Side-chain replacements in a minibinder against a Ruminococcus gnavus DUF2513 protein

The target is a DUF2513 domain-containing protein from Ruminococcus gnavus.

Target sequence: MKLNPECVRDTLIYLEDNLVMCEYFSIKGISFKTIINELSQDNKYSEEDVAYTLTQLMSAGYITGYKNYNGKDRKLSGHVDDISWSGHNFINTVRPETIWNATKKSAKKMGVASIHGIMSLASTIFNAIINDPEYISAIINNIPK

Starting binder, the initial baseline: SRENYEAKAAQERVKLLIAEGKLAMLRERQERERGGPESTRREIAAKIRQTQANIAEHERNIAYYESQ

All structures and outcomes described here are computational predictions, not experimental measurements.

1. Gln11Asn with Ile18Phe leaves the modelled interface essentially unchanged. Asn11, in the binder's first helix, keeps the hydrogen bonds to target Ser120 and Thr124. Phe18 fills the isoleucine's place against target Ala128, Ile139 and Ile143 and also reaches Ile125, while binder Leu17 loses touch with target Pro144. This nonpolar patch appears to accept a phenyl ring, but the baseline stays.

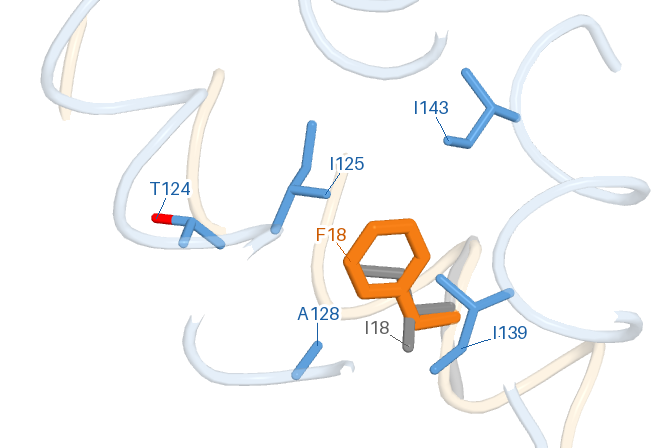
Ile18Phe near target Ile125, Ala128, Ile139 and Ile143, with the old side chain in gray, the new one in orange and target residues in blue. Throughout, dashed lines are the polar contacts of just the one model drawn; the text follows the consensus of the predictions, so the two can differ.

2. Ile18His with Met25Ser is predicted to destabilize the complex severely. No reliable binding arrangement emerges. In the baseline, Ile18 sits in the nonpolar patch and Met25 lies against target Tyr135 and Ala138. Both replacements put polar groups where greasy ones were, which probably weakens burial, and neither is kept.

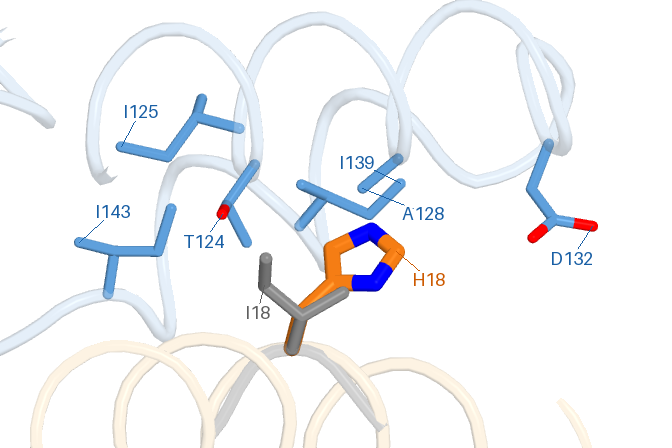
Ile18His, laid onto the baseline pose, near target Ala128, Ile139 and Ile143.

3. With Gln11Asn and Val14Leu, the modelled interface improves. Val14 touched target Leu121 and Thr124, and the longer leucine adds Met110, Ile125 and Ile143. Asn11 keeps its hydrogen bond to target Thr124 but not to Ser120. Fuller occupation of a hydrophobic pocket is a plausible explanation, although the edits are not tested separately. Both enter the baseline.

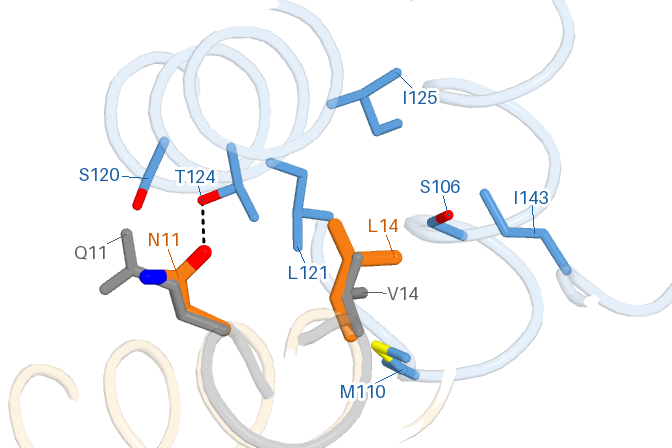
Val14Leu and Gln11Asn among target Met110, Ser120, Leu121, Thr124, Ile125 and Ile143.

4. The predicted effect of Leu17Met with Ile18Tyr is strongly negative. The candidate cannot be placed on the target with confidence and is dropped. Baseline Leu17 hydrogen-bonds to target Asn142 through the backbone, which methionine could in principle also do. Since Phe18 was tolerated, the tyrosine hydroxyl may be unwelcome near target Ala128 and Ile139, though Met17 could also contribute.

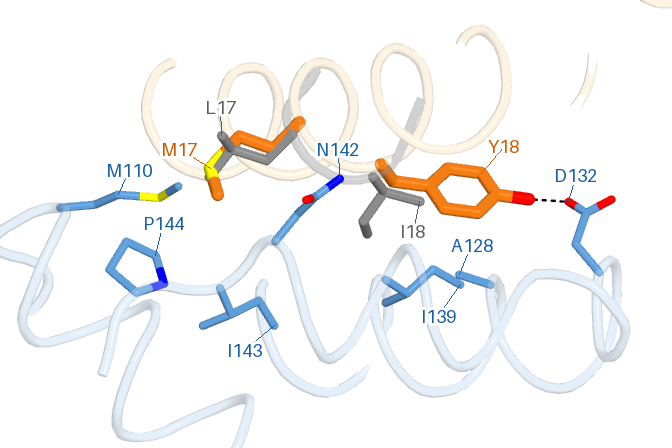
Ile18Tyr and Leu17Met near target Ala128, Ile139, Asn142 and Pro144.

5. Asn11Ser with Lys47Ile makes the modelled interface deteriorate sharply. The binder's position becomes uncertain, and the baseline stands. Serine may be too short to reproduce the hydrogen bond from Asn11 to target Thr124. Isoleucine cannot form the salt bridge that Lys47, on the binder's second helix, makes with target Glu134. Either loss could matter.

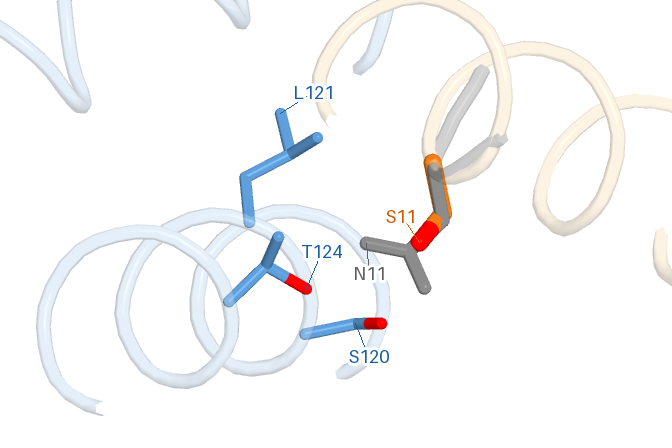
Asn11Ser, laid onto the baseline pose, near target Ser120, Leu121 and Thr124.

6. Asn11Gln with Glu28Arg is predicted to stabilize the complex. The restored glutamine hydrogen-bonds to both target Ser120 and Thr124, where asparagine reached only Thr124. Binder position 28 makes no lasting contact with either side chain. The amide's longer reach may explain the gain, but an effect of the charge reversal cannot be excluded. Both replacements are carried forward.

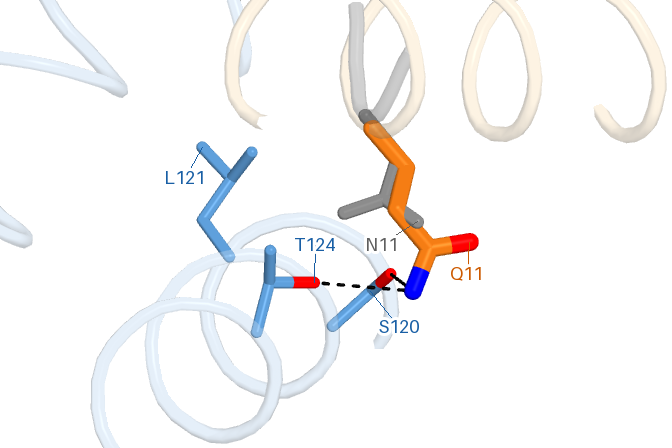
Asn11Gln beside target Ser120, Leu121 and Thr124.

7. For Gly21Ala alone, the predicted effect is negative. Gly21 only grazes target Ala138 and Asn142, whereas the added methyl group rests against Asn142. The backbone hydrogen bond between binder Leu17 and Asn142 disappears, as does the bond from binder Gln11 to target Ser120. Alanine usually suits a helix better, but here it seems to obstruct close approach, so glycine stays.

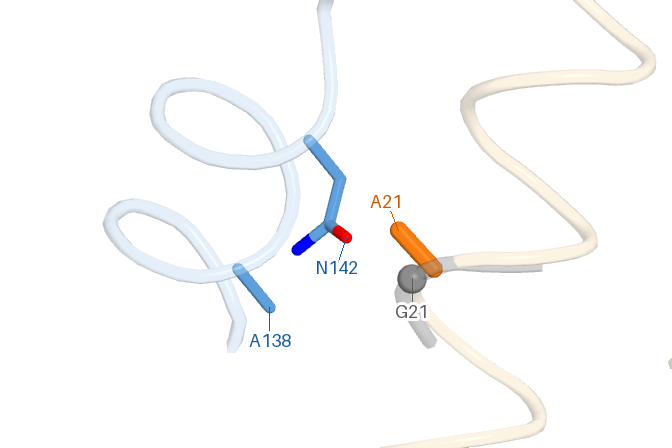
Gly21Ala facing target Ala138 and Asn142.

8. Lys22Glu with Met25Leu is predicted to destabilize the complex greatly. The model finds no dependable placement, and the candidate is discarded. Baseline Lys22 lies along target Tyr135 and forms a salt bridge with Asp132, which glutamate would be expected to repel. Branched leucine may also fit target Tyr135 and Ala138 less well than flexible methionine.

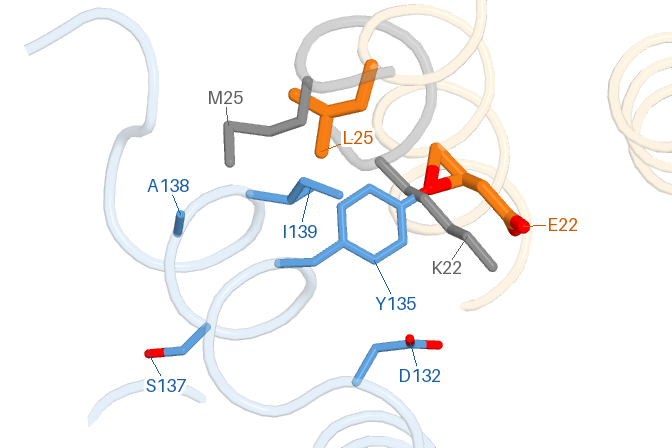
Lys22Glu and Met25Leu near target Asp132, Tyr135 and Ala138.

9. The modelled interface deteriorates drastically with Leu14Tyr and Gly21His. No trustworthy complex is obtained, and neither edit is retained. Baseline Leu14 is surrounded by target Ser106, Met110, Leu121, Thr124, Ile125 and Ile143, which probably leaves little room for tyrosine. Histidine adds a ring where even alanine was unfavorable, so crowding is plausible at both sites.

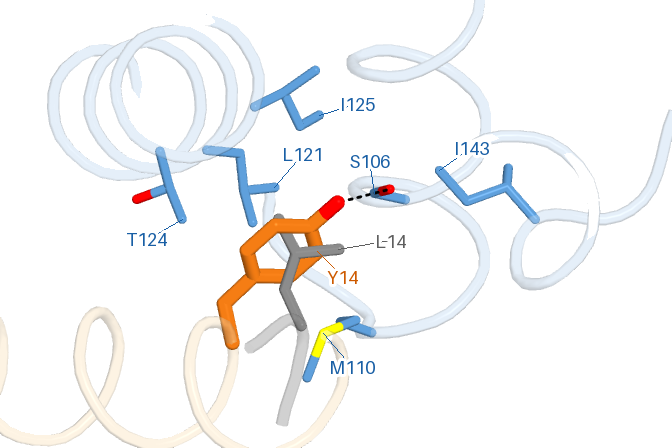
Leu14Tyr among target Ser106, Met110, Leu121, Thr124, Ile125 and Ile143.

10. Asn4Leu with Leu14Val has a negative predicted effect. Binder position 4 has no persistent contact before or after. Valine keeps target Met110 and Leu121 but gives up Ser106, Thr124, Ile125 and Ile143. Together with candidate 3, this suggests that valine underfills the pocket. The baseline is unchanged.

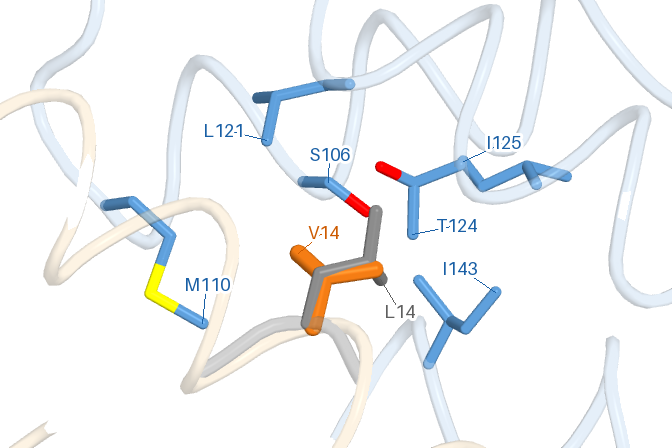
Leu14Val among target Ser106, Met110, Leu121, Thr124, Ile125 and Ile143.

11. With Ala7Ile alone, the modelled interface improves. Ala7 had no consistent contact, while isoleucine reaches target Gly117, whose lack of a side chain presumably leaves room on the helix surface. Binder Leu17 also regains target Pro144. Binder Gln11 loses its hydrogen bond to target Ser120, so that bond appears dispensable. Ile7 joins the baseline.

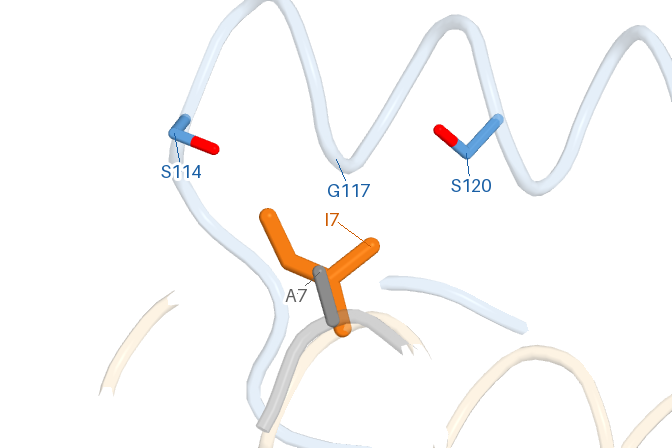
Ala7Ile near target Ser114, Gly117 and Ser120.

12. Gln11Leu with Leu14Gln has a strongly negative predicted effect. The binding mode is left unresolved, and the candidate is set aside. Leu11 cannot supply the side-chain hydrogen bond to target Thr124, and Gln14 would carry an amide into the pocket lined by target Met110, Leu121 and Ile125. The swap probably mismatches polarity at both positions.

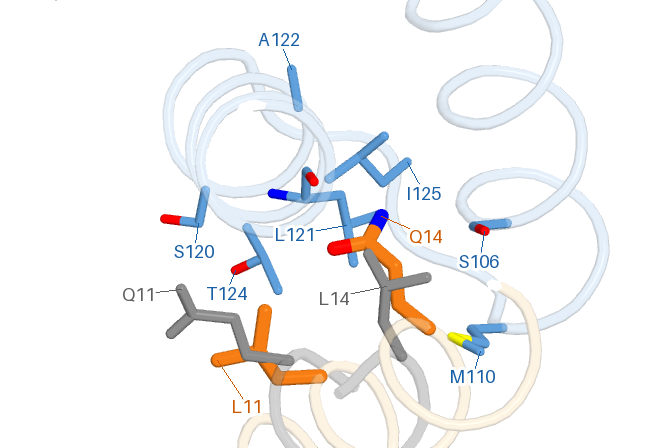
Leu14Gln and Gln11Leu near target Met110, Ser120, Leu121, Thr124 and Ile125.

13. Ile18Gln with Arg29Glu is predicted to destabilize the complex substantially. The binder has no convincing position on the target, and the baseline holds. Glutamine would put a polar group against target Ala128 and Ile139, echoing the histidine and tyrosine candidates. Arg29 only brushes target Tyr135, but its charge reversal, close to the acidic Glu134, may also contribute.

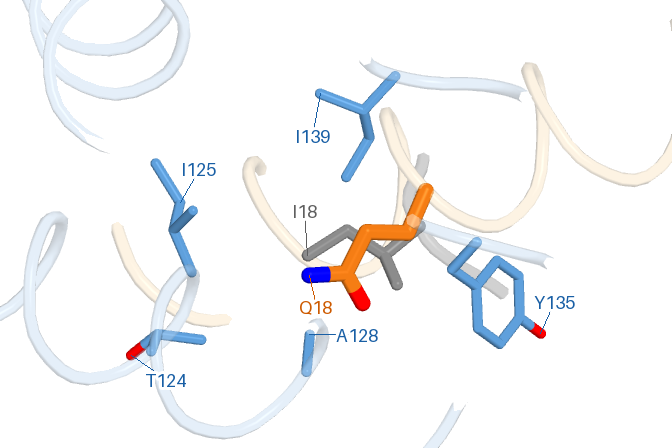
Ile18Gln near target Ile125, Ala128 and Ile139.

14. With Lys15Pro and Leu17Ala, the modelled interface deteriorates severely. No credible arrangement is found, and both edits are dropped. Baseline Lys15 leans on target Thr124, and a proline there is likely to distort the helix that carries most of the interface. Ala17 would also remove the side-chain bulk that meets target Pro144.

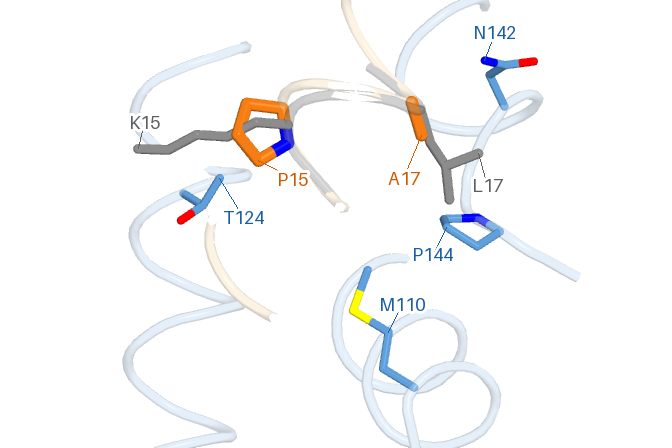
Leu17Ala and Lys15Pro near target Thr124, Asn142 and Pro144.

15. Ile18Trp with Lys47Leu is predicted to destabilize the complex. Trp18 keeps target Ala128 and exchanges Ile139 for Thr124, Ile125 and Ile136. Binder Leu14 loses target Thr124 and Ile143, and binder Leu17 loses its backbone bond to Asn142, suggesting that the large ring displaces the helix. Leu47 also forfeits the salt bridge to target Glu134. The two effects cannot be separated, and the baseline remains.

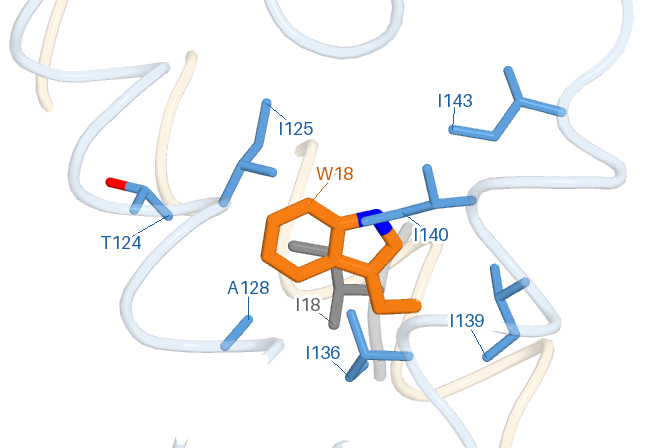
Ile18Trp near target Thr124, Ile125, Ala128, Ile136 and Ile139.

16. The predicted effect of Leu26Val with Arg29His is roughly neutral. Valine still rests against target Tyr135, His29 gives up the arginine's marginal contact with that residue, and binder Leu14 loses target Met110. This end of the helix seems fairly tolerant, but the candidate does not replace the baseline.

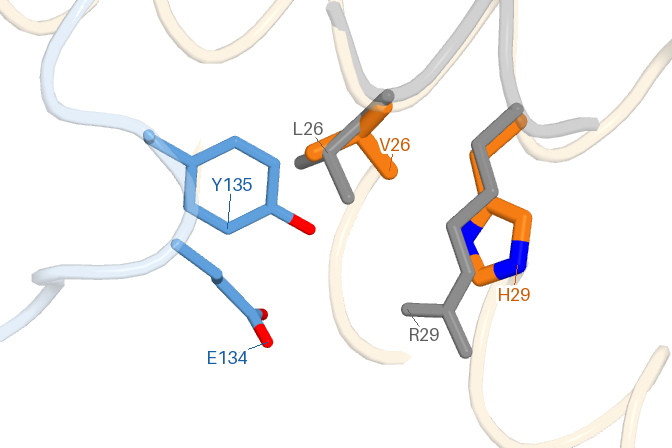
Leu26Val and Arg29His beside target Glu134 and Tyr135.

17. Leu17Asn with Lys22Ser makes the modelled interface deteriorate markedly. Asn17 only skims target Met110 and Pro144, and the backbone hydrogen bond to Asn142 is gone. Ser22 loses the salt bridge with target Asp132 and the contact with Tyr135, leaving a faint touch on Ile139. Both side chains seem poorly matched to their surroundings, and neither is kept.

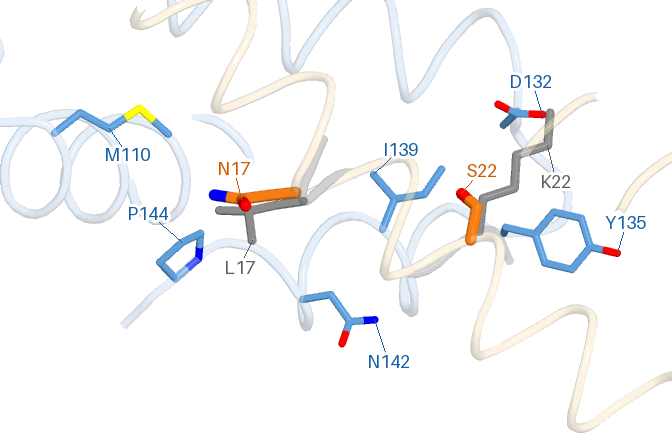
Leu17Asn and Lys22Ser near target Met110, Asp132, Tyr135, Ile139, Asn142 and Pro144.

The best design overall is candidate 11, which differs from the start by Ala7Ile, Val14Leu and Glu28Arg. Its interface is modelled with confidence and is predicted to be much better than the starting one.

Final sequence: SRENYEIKAAQERLKLLIAEGKLAMLRRRQERERGGPESTRREIAAKIRQTQANIAEHERNIAYYESQ

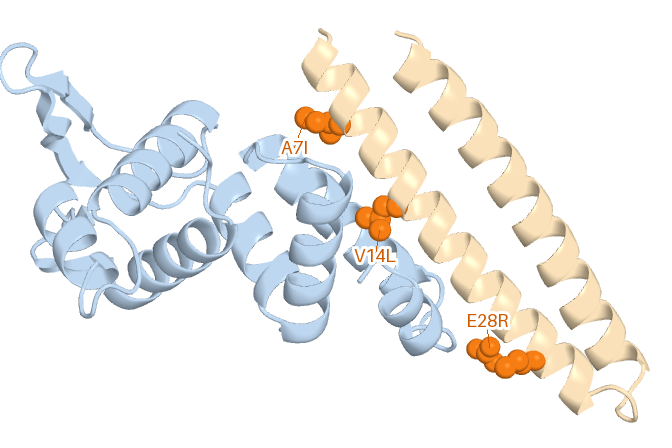
The final complex, with the target in pale blue, the binder in pale orange and the side chains that differ from the start as orange spheres.

Against this target, the predictions favor an unbroken first helix with a closely fitted hydrophobic face. Binder position 14 does best with leucine, in the pocket around target Met110, Leu121, Ile125 and Ile143. Position 18 suits isoleucine against target Ala128 and Ile139, with phenylalanine tolerated. Ile7 extends the face to target Gly117, Leu17 meets Pro144, and Met25 and Leu26 cover Tyr135, where valine also serves at position 26. Glycine at position 21 appears to let the binder approach target Asn142 closely.

Around this core, the favored designs keep an amide, preferably glutamine, at binder position 11 for target Thr124, and lysines at positions 22 and 47 for target Asp132 and Glu134. The final model also shows binder Glu3 hydrogen-bonded to target Ser114, a contact that no replacement probes. The predictions disfavor polar or oversized side chains at positions 14 and 18, added bulk at 21, small or polar residues at 17, proline within the helix and removal of either salt bridge. Apart from Ala7Ile and Gly21Ala, these preferences are inferred from paired replacements and are correspondingly less certain.